# Minibinder design review: CinA C-terminal domain-containing protein

The target is a CinA C-terminal domain-containing protein from Pseudomonadota.

Target sequence: MFSPELKALSQEIGKLLLAKKHVLTLAESCTGGLISALITNIAGSSAWFDSGLVTYSNQAKQDLLKVKETTLTQHGAVSEQAAIEMAIGALQQGRANIAASVTGIAGPEGGSSTKPVGTVCFAWASNDLPSISKTYLFQGNREQIREQSTIALLIGLKDFLNQQS

Starting binder sequence: DREELLEELAELFESADSVEQRRRVIRRIIKALGADEQFKDILRHSDDELDIYLAFRYLRSYLESNYDSDTLEDILRRAERRRR

Folding the sequences together gives this model.
């Protein structure tokens, strides 16, 4: 069950998207579809939400989102470069004109000295503006890292949308 | 019950009109807890809306884990009062 503050943030995003006649798509990896589930829990979200694509493996990122193999070999799947290509790939799949992406290491395994557990990369993209990307290092267990990732994606999306007006 | 009180707390947070006002709600909760020293660093980089949402989620989880309904109600009512 989603918290009231996350539902309210998602509804605010929906209002911003509707006001600008924008439609959202999501590309998720480490969050496993949590953000898409939060959004589709909002009544009327079909008016501003097109699709959520969960690409958990590198091969899925290449096949479904057209992430370049060279990006994955040079920067890894947990990188701002991969997040940008995931968001752009999602835009090209359907009718959306705003995309957000998330890829990261929720743990408890998969971290390294350069990309520890809790490293999560994001991107926000549209047809009209340059993409924006960010990396955060979140603390906590797997569930907490996924929750923080959800908040960060939504807040970044709100900031991105406000720049478009 | 506790769930209803936690929802009222979230409503207090979300109804604030600005990032700064949401930060003040967090500070009022901390003050109502009597835990200023324990949580003095929770709003590092505090002008960032992300940091404020992450701080609120941490406080909500802390309240849920540590207090019964009567104590939560007292904390909520004290946090709702405006000071000065």

All structures and binding effects described here are computed predictions, not measurements.

## E7D

After E7D, the binder is predicted to bind more tightly than the starting design. Position 7, in the binder's first helix, rests against target Pro4 as either glutamate or aspartate, and binder Glu11 now reaches that proline too. Aspartate keeps the charge but is one methylene shorter, which may let the helix settle more comfortably against Pro4. This mutant becomes the baseline.

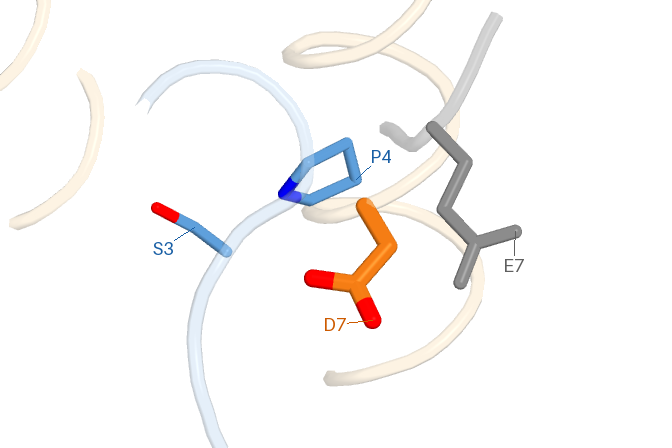
E7D is shown with the old side chain in gray, the new one in orange, and target Ser3 and Pro4 in blue. In every panel, a dashed line is a polar contact in that particular model; only those that persist from model to model count as bonds in the text.

## E49D, R57A and R83L

With E49D, R57A and R83L, predicted affinity stays about where it was. In binder helix 4, Asp49 keeps the glutamate's contact with target Ile155 and its salt bridge to Lys158, while escaping the nearby like charge of Asp159. Binder Arg57 hydrogen-bonds to target Ser3, pairs with Glu5 and Glu147, and lies against Ile151, whereas alanine only grazes Glu147 and Ile151. Binder loop position 83 has no lasting contact in either form. The edits could each be neutral or could offset one another, and the baseline is unchanged.

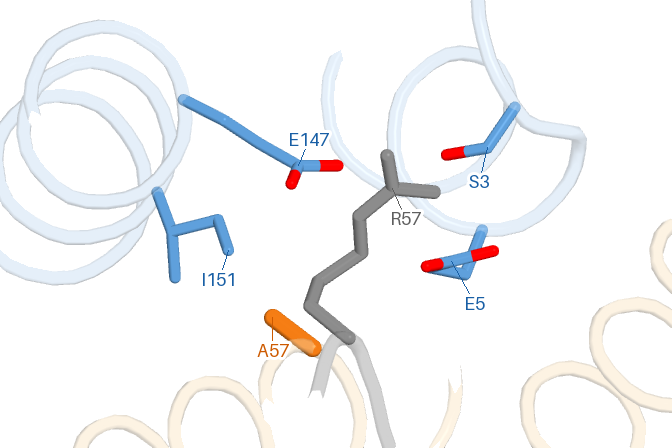
R57A is shown with target Ser3, Glu5, Glu147 and Ile151.

## D7N

D7N leaves predicted binding essentially unchanged. Binder Asn7 sits against target Pro4 just as the aspartate does. The two side chains are similar in size and shape, so the negative charge appears dispensable here. The baseline keeps Asp7.

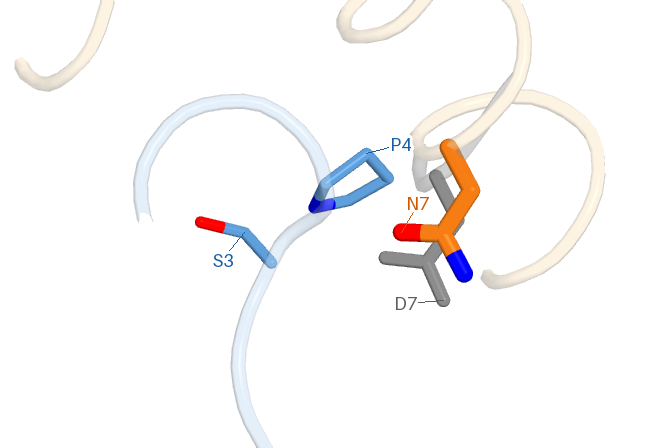
D7N is shown beside target Ser3 and Pro4.

## D7A

When D7A is modeled, the complex is destabilized. Binder Ala7 scarcely reaches target Pro4, and the losses spread: binder Glu11 leaves Pro4, binder Phe13 leaves target Glu5, and binder Arg57 loses its hydrogen bond to target Ser3. A new salt bridge from binder Arg60 to target Glu5 does not compensate. Position 7 seems to prefer a medium-sized polar side chain, with glutamate too long and alanine too short. The edit is dropped.

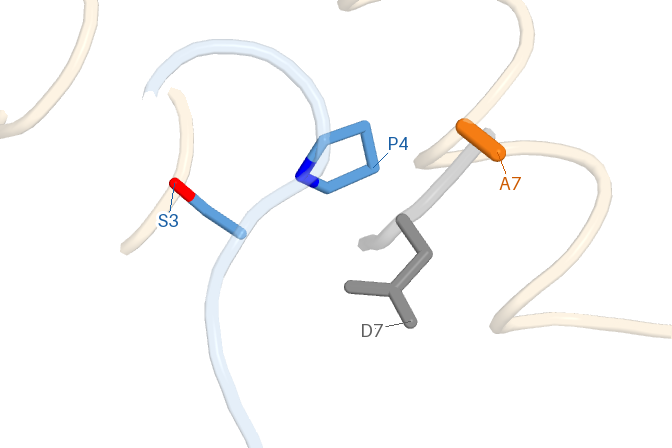
D7A is shown beside target Ser3 and Pro4.

## R57A

For the binder carrying R57A alone, predicted association is favored over the baseline. This helix 4 edit gives up the hydrogen bond to target Ser3 and the salt bridges to Glu5 and Glu147, leaving only glancing contact with Glu147 and Ile151. The contacts do not explain the gain, though immobilizing and desolvating a long arginine may cost more than its pairings return. The result also suggests that E49D, R83L or both cancel the benefit in the earlier triple mutant. Ala57 joins the baseline.

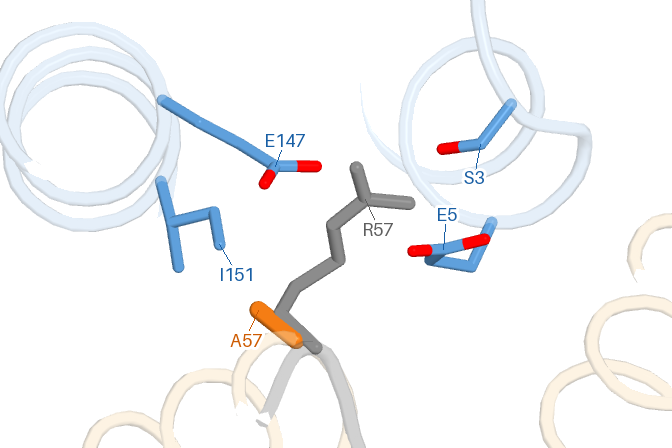
R57A is shown among target Ser3, Glu5, Glu147 and Ile151.

## F13M, L50E and S61G

The expectation is that F13M, L50E and S61G together weaken binding greatly. In the baseline, binder Phe13 in helix 1 lies against target Glu5. In helix 4, binder Leu50 nestles among target Tyr136, Ile151, Ala152 and Ile155, and binder Ser61 hydrogen-bonds to target Gln144. The mutant cannot be placed reliably on the target, so its contacts are unknown. Burying a carboxylate in the leucine's hydrophobic patch is a plausible cause, but the three edits cannot be separated here. None is kept.

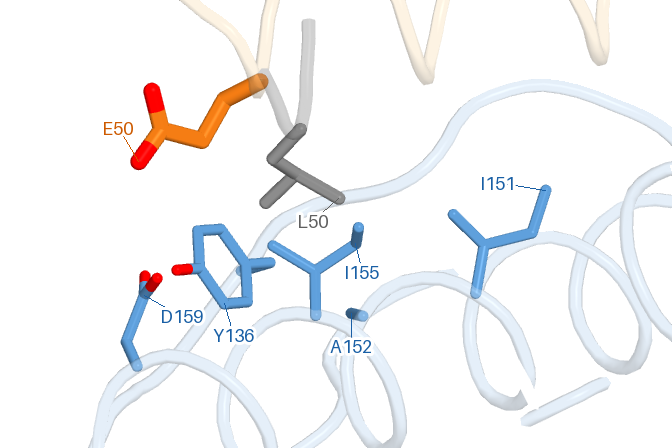
L50E is shown with the mutant laid onto the earlier design's pose, beside target Tyr136, Ile151, Ala152, Ile155 and Asp159.

## E73A

After E73A, the binder is expected to bind much as before. Neither glutamate nor alanine at this site in binder helix 5 holds a contact with the target, which probably explains why removing the charge matters little. The baseline keeps Glu73.

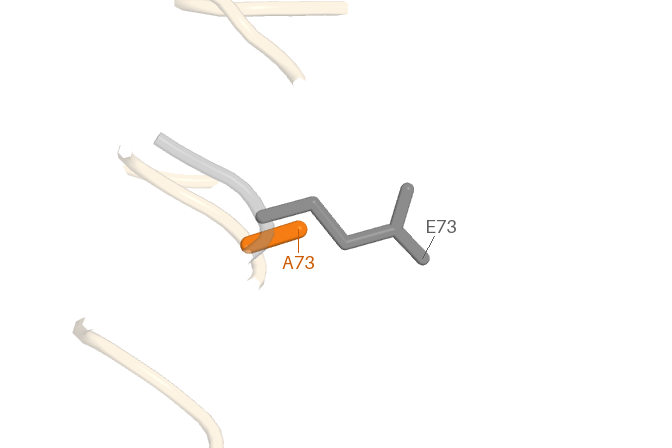
E73A is shown with no target residue close enough to draw.

## H45Q

With H45Q, computed affinity remains at about the baseline level. The edit trades an imidazole ring for a polar amide in a binder loop, and neither engages the target consistently. It is not carried forward.

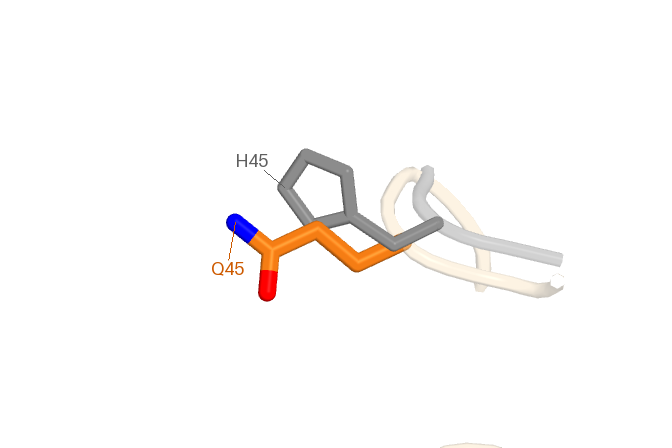
H45Q is shown with no target residue in drawing range.

## E3Q, A10G and E14V

E3Q, A10G and E14V together raise predicted binding. All lie in binder helix 1. Glu3 brushes target Met1, while Gln3 has no persistent partner. Binder Ala10 sits against target Pro4, while Gly10 only skims Pro4 and Glu5. Binder Val14 keeps the glutamate's contacts with target Glu5 and Ala8. Elsewhere, binder Arg60 gains a salt bridge to target Glu5, and binder Tyr53 loses contact with that residue.

Valine may help by removing a negative charge beside target Glu5 and offering Ala8 a nonpolar neighbor, and glycine may allow a closer approach. No mutant isolates these effects, so the credit belongs to the set. All three edits enter the baseline.

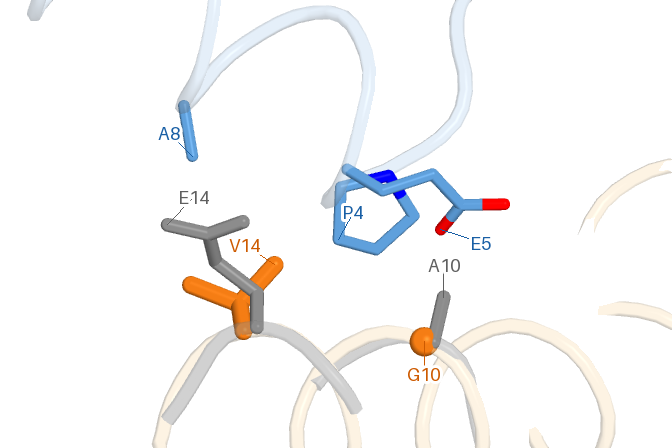
E14V and A10G are shown with target Pro4, Glu5 and Ala8.

## L54S

When L54S is modeled, the complex becomes less stable. Leu54, one turn along binder helix 4 from Leu50, lies against target Phe138, Gln148 and Ile151. Serine maintains none of these contacts, and is probably too small and polar to cover the aromatic ring and the isoleucine. The baseline keeps Leu54.

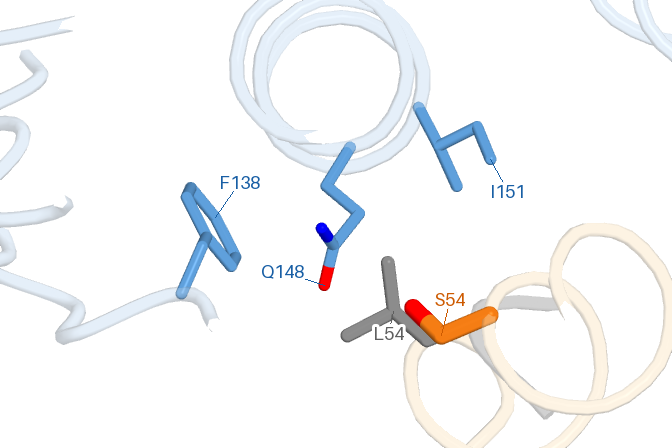
L54S is shown with target Phe138, Gln148 and Ile151.

## S69A

For the binder carrying S69A, predicted association is on par with the baseline. Position 69 in binder helix 5 has no stable target contact with or without its hydroxyl. Alanine generally favors helices, but no binding benefit appears, and the edit is left out.

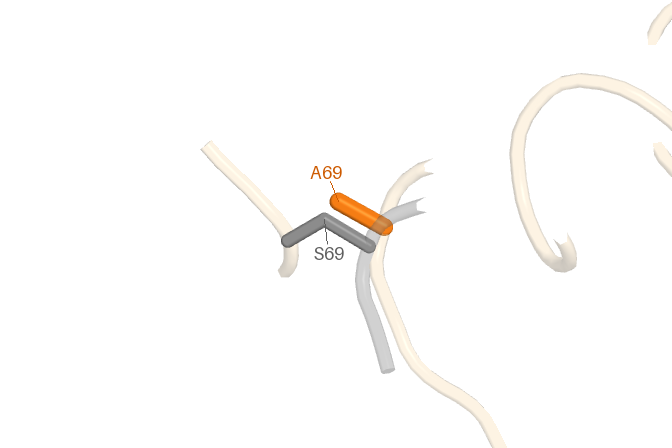
S69A is shown with no target residue near enough to include.

## S65E

The prediction is that S65E leaves binding about the same. Ser65 in binder helix 4 has no regular partner on the target, and the longer glutamate just reaches target Gln144. So light a touch probably contributes little. The baseline keeps Ser65.

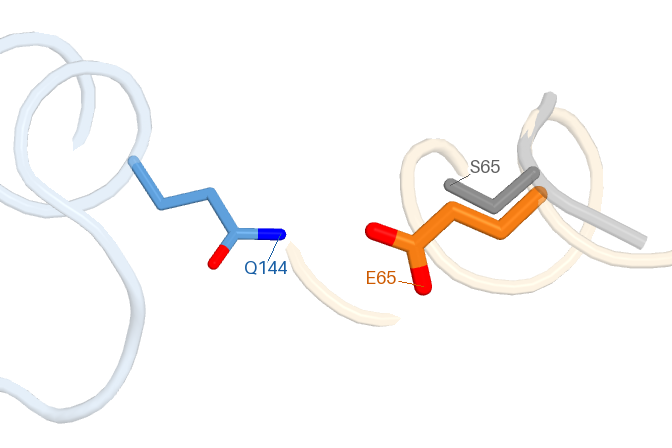
S65E is shown near target Gln144.

## K31R, R44N and R82A

After K31R, R44N and R82A, the binder is predicted to bind about as well as the baseline. These sites lie in binder helices 2, 3 and 5, respectively, and none makes sustained contact with the target before or after. The net loss of positive charge appears to be tolerated, but the edits are not adopted.

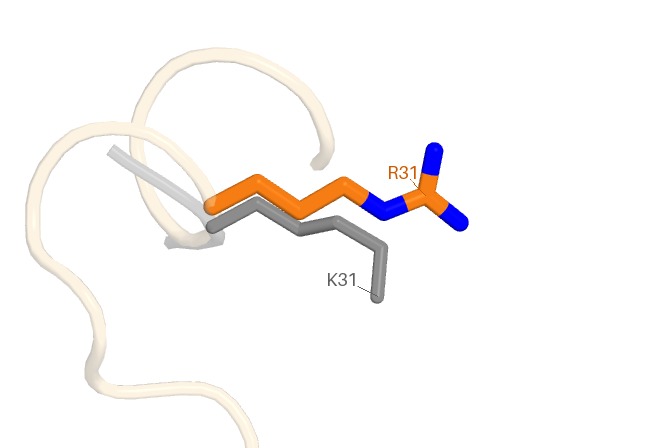
K31R is shown with no target residue close enough to draw.

## Y58A

With Y58A, predicted affinity holds roughly steady. Tyr58 shares binder helix 4 with Leu50 and Leu54, yet neither it nor the alanine keeps hold of the target. Even a large ring on this helix seems dispensable when it has no partner across the interface. The baseline stays as it is.

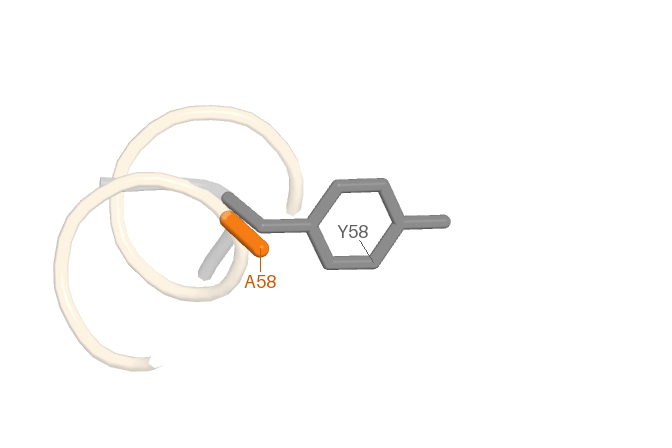
Y58A is shown with no target residue in drawing range.

## D51G

D51G makes little difference to computed binding. Although it directly follows Leu50 in binder helix 4, position 51 forms no lasting target contact as either residue. Glycine can loosen a helix, but no such cost is evident in the binding prediction. The baseline keeps Asp51.

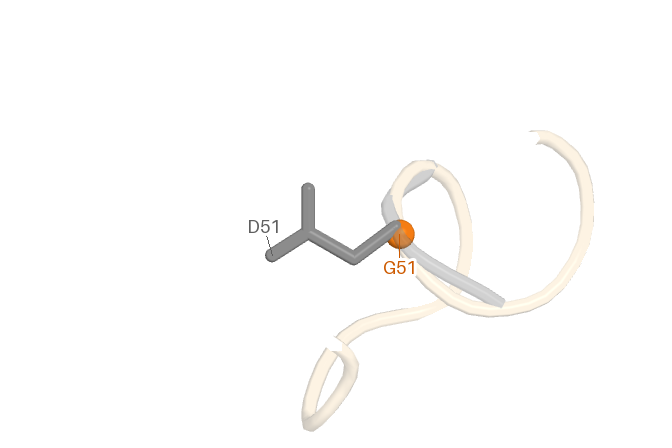
D51G is shown with no target residue near enough to include.

## S46P, D68S and E80R

When S46P, D68S and E80R are modeled, the stability of the complex is largely unaffected. Positions 46 and 68 lie in binder loops and position 80 in helix 5, all without consistent target contact in either design. That may be why a rigid proline and a shift toward positive charge are tolerated together. None of the edits is kept.

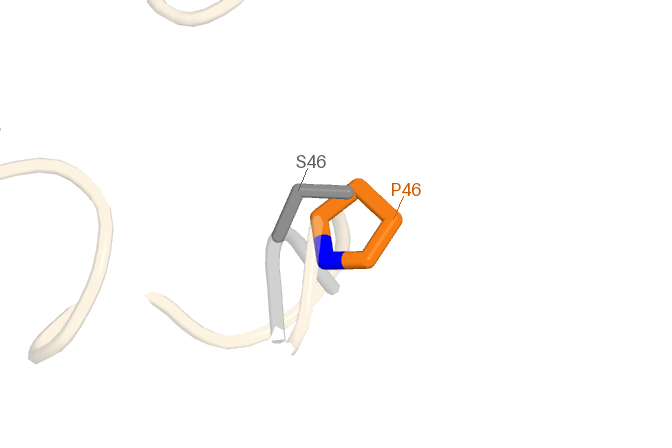
S46P is shown with no target residue close enough to draw.

## V14A, L50N and L54K

For the binder carrying V14A, L50N and L54K, predicted association is strongly disfavored relative to the baseline. Binder Ala14 keeps target Glu5 but loses Ala8. Binder Asn50 still meets target Ala152 and Ile155 but loses Tyr136 and Ile151. Binder Lys54 stays against target Phe138 and Gln148 but also loses Ile151. Replacing both leucines with polar or charged groups probably breaks up the hydrophobic center of the interface, although each edit's share is unknown. The mutant is discarded.

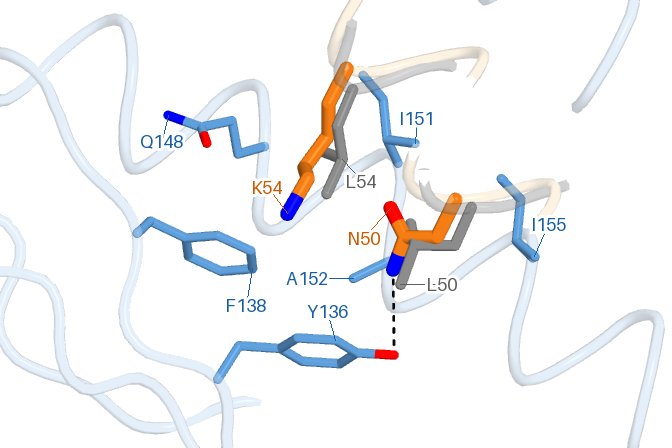
L50N and L54K are shown with target Tyr136, Phe138, Gln148, Ile151, Ala152 and Ile155.

## L50S

L50S is expected to weaken binding sharply. Binder Ser50 retains target Ile155 but gives up the leucine's contacts with Tyr136, Ile151 and Ala152. The surrounding interface shifts: binder Leu54 picks up target Tyr136 and Ala152, binder Tyr53 trades target Ile151 for Glu5, and binder Phe13 loses Glu5. Binder Glu49 is also no longer close to target Asp159.

None of this makes up for the missing leucine. As a single edit, L50S supports the inference that this patch needs hydrophobic bulk, consistent with the mutants containing L50E and L50N. The baseline keeps Leu50.

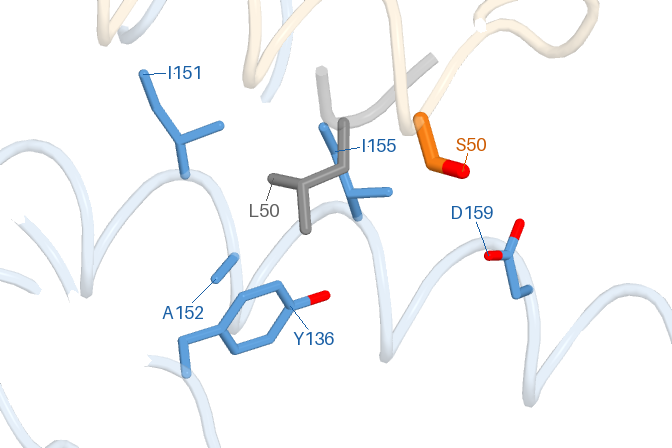
L50S is shown with target Tyr136, Ile151, Ala152, Ile155 and Asp159.

## The design with E3Q, E7D, A10G, E14V and R57A

The best design overall carries these five edits. It is predicted to bind far better than the starting design, and its interface is modeled with confidence.

Final binder sequence: DRQELLDELGELFVSADSVEQRRRVIRRIIKALGADEQFKDILRHSDDELDIYLAFAYLRSYLESNYDSDTLEDILRRAERRRR

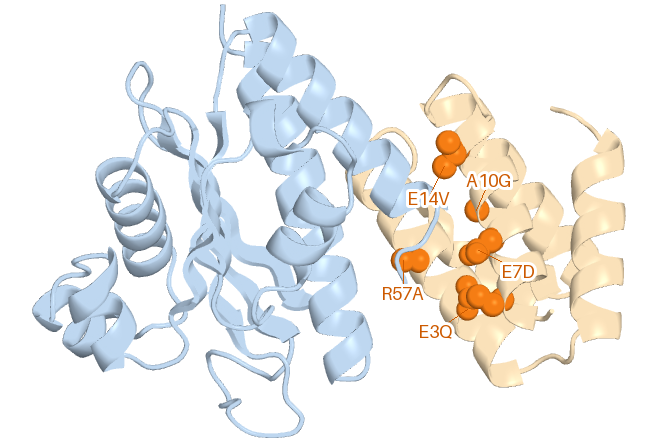
The whole final complex is shown with the target in pale blue, the binder in pale orange, and the side chains that differ from the start as orange spheres.

## What this target wants from a binder

The predictions favor a helix that lays bulky nonpolar side chains across target Ile151, Ala152 and Ile155 and the neighboring strand residues Tyr136 and Phe138. Binder Leu50 and Leu54 fill this role, and serine is more costly at 50 than at 54. Binder Tyr53 extends the patch over target Leu9, Ile151 and Ile155. Around it, binder Phe13 and Phe56 lie against target Glu5, binder Glu49 and Arg60 form salt bridges with target Lys158 and Glu5, respectively, and binder Ser61 hydrogen-bonds to target Gln144. None of these supporting residues is edited alone, so their individual worth is uncertain.

Near the target's N-terminal helix, the predictions favor compact side chains: aspartate or asparagine at binder position 7, alanine rather than arginine at 57, and Gln3, Gly10 and Val14 as a set. A salt bridge in the model is not by itself a reason to keep a residue, and edits confined to sites without lasting target contact offer no clear predicted gain. The choices to avoid are alanine at binder position 7 and, above all, polar or charged replacements for Leu50 and Leu54.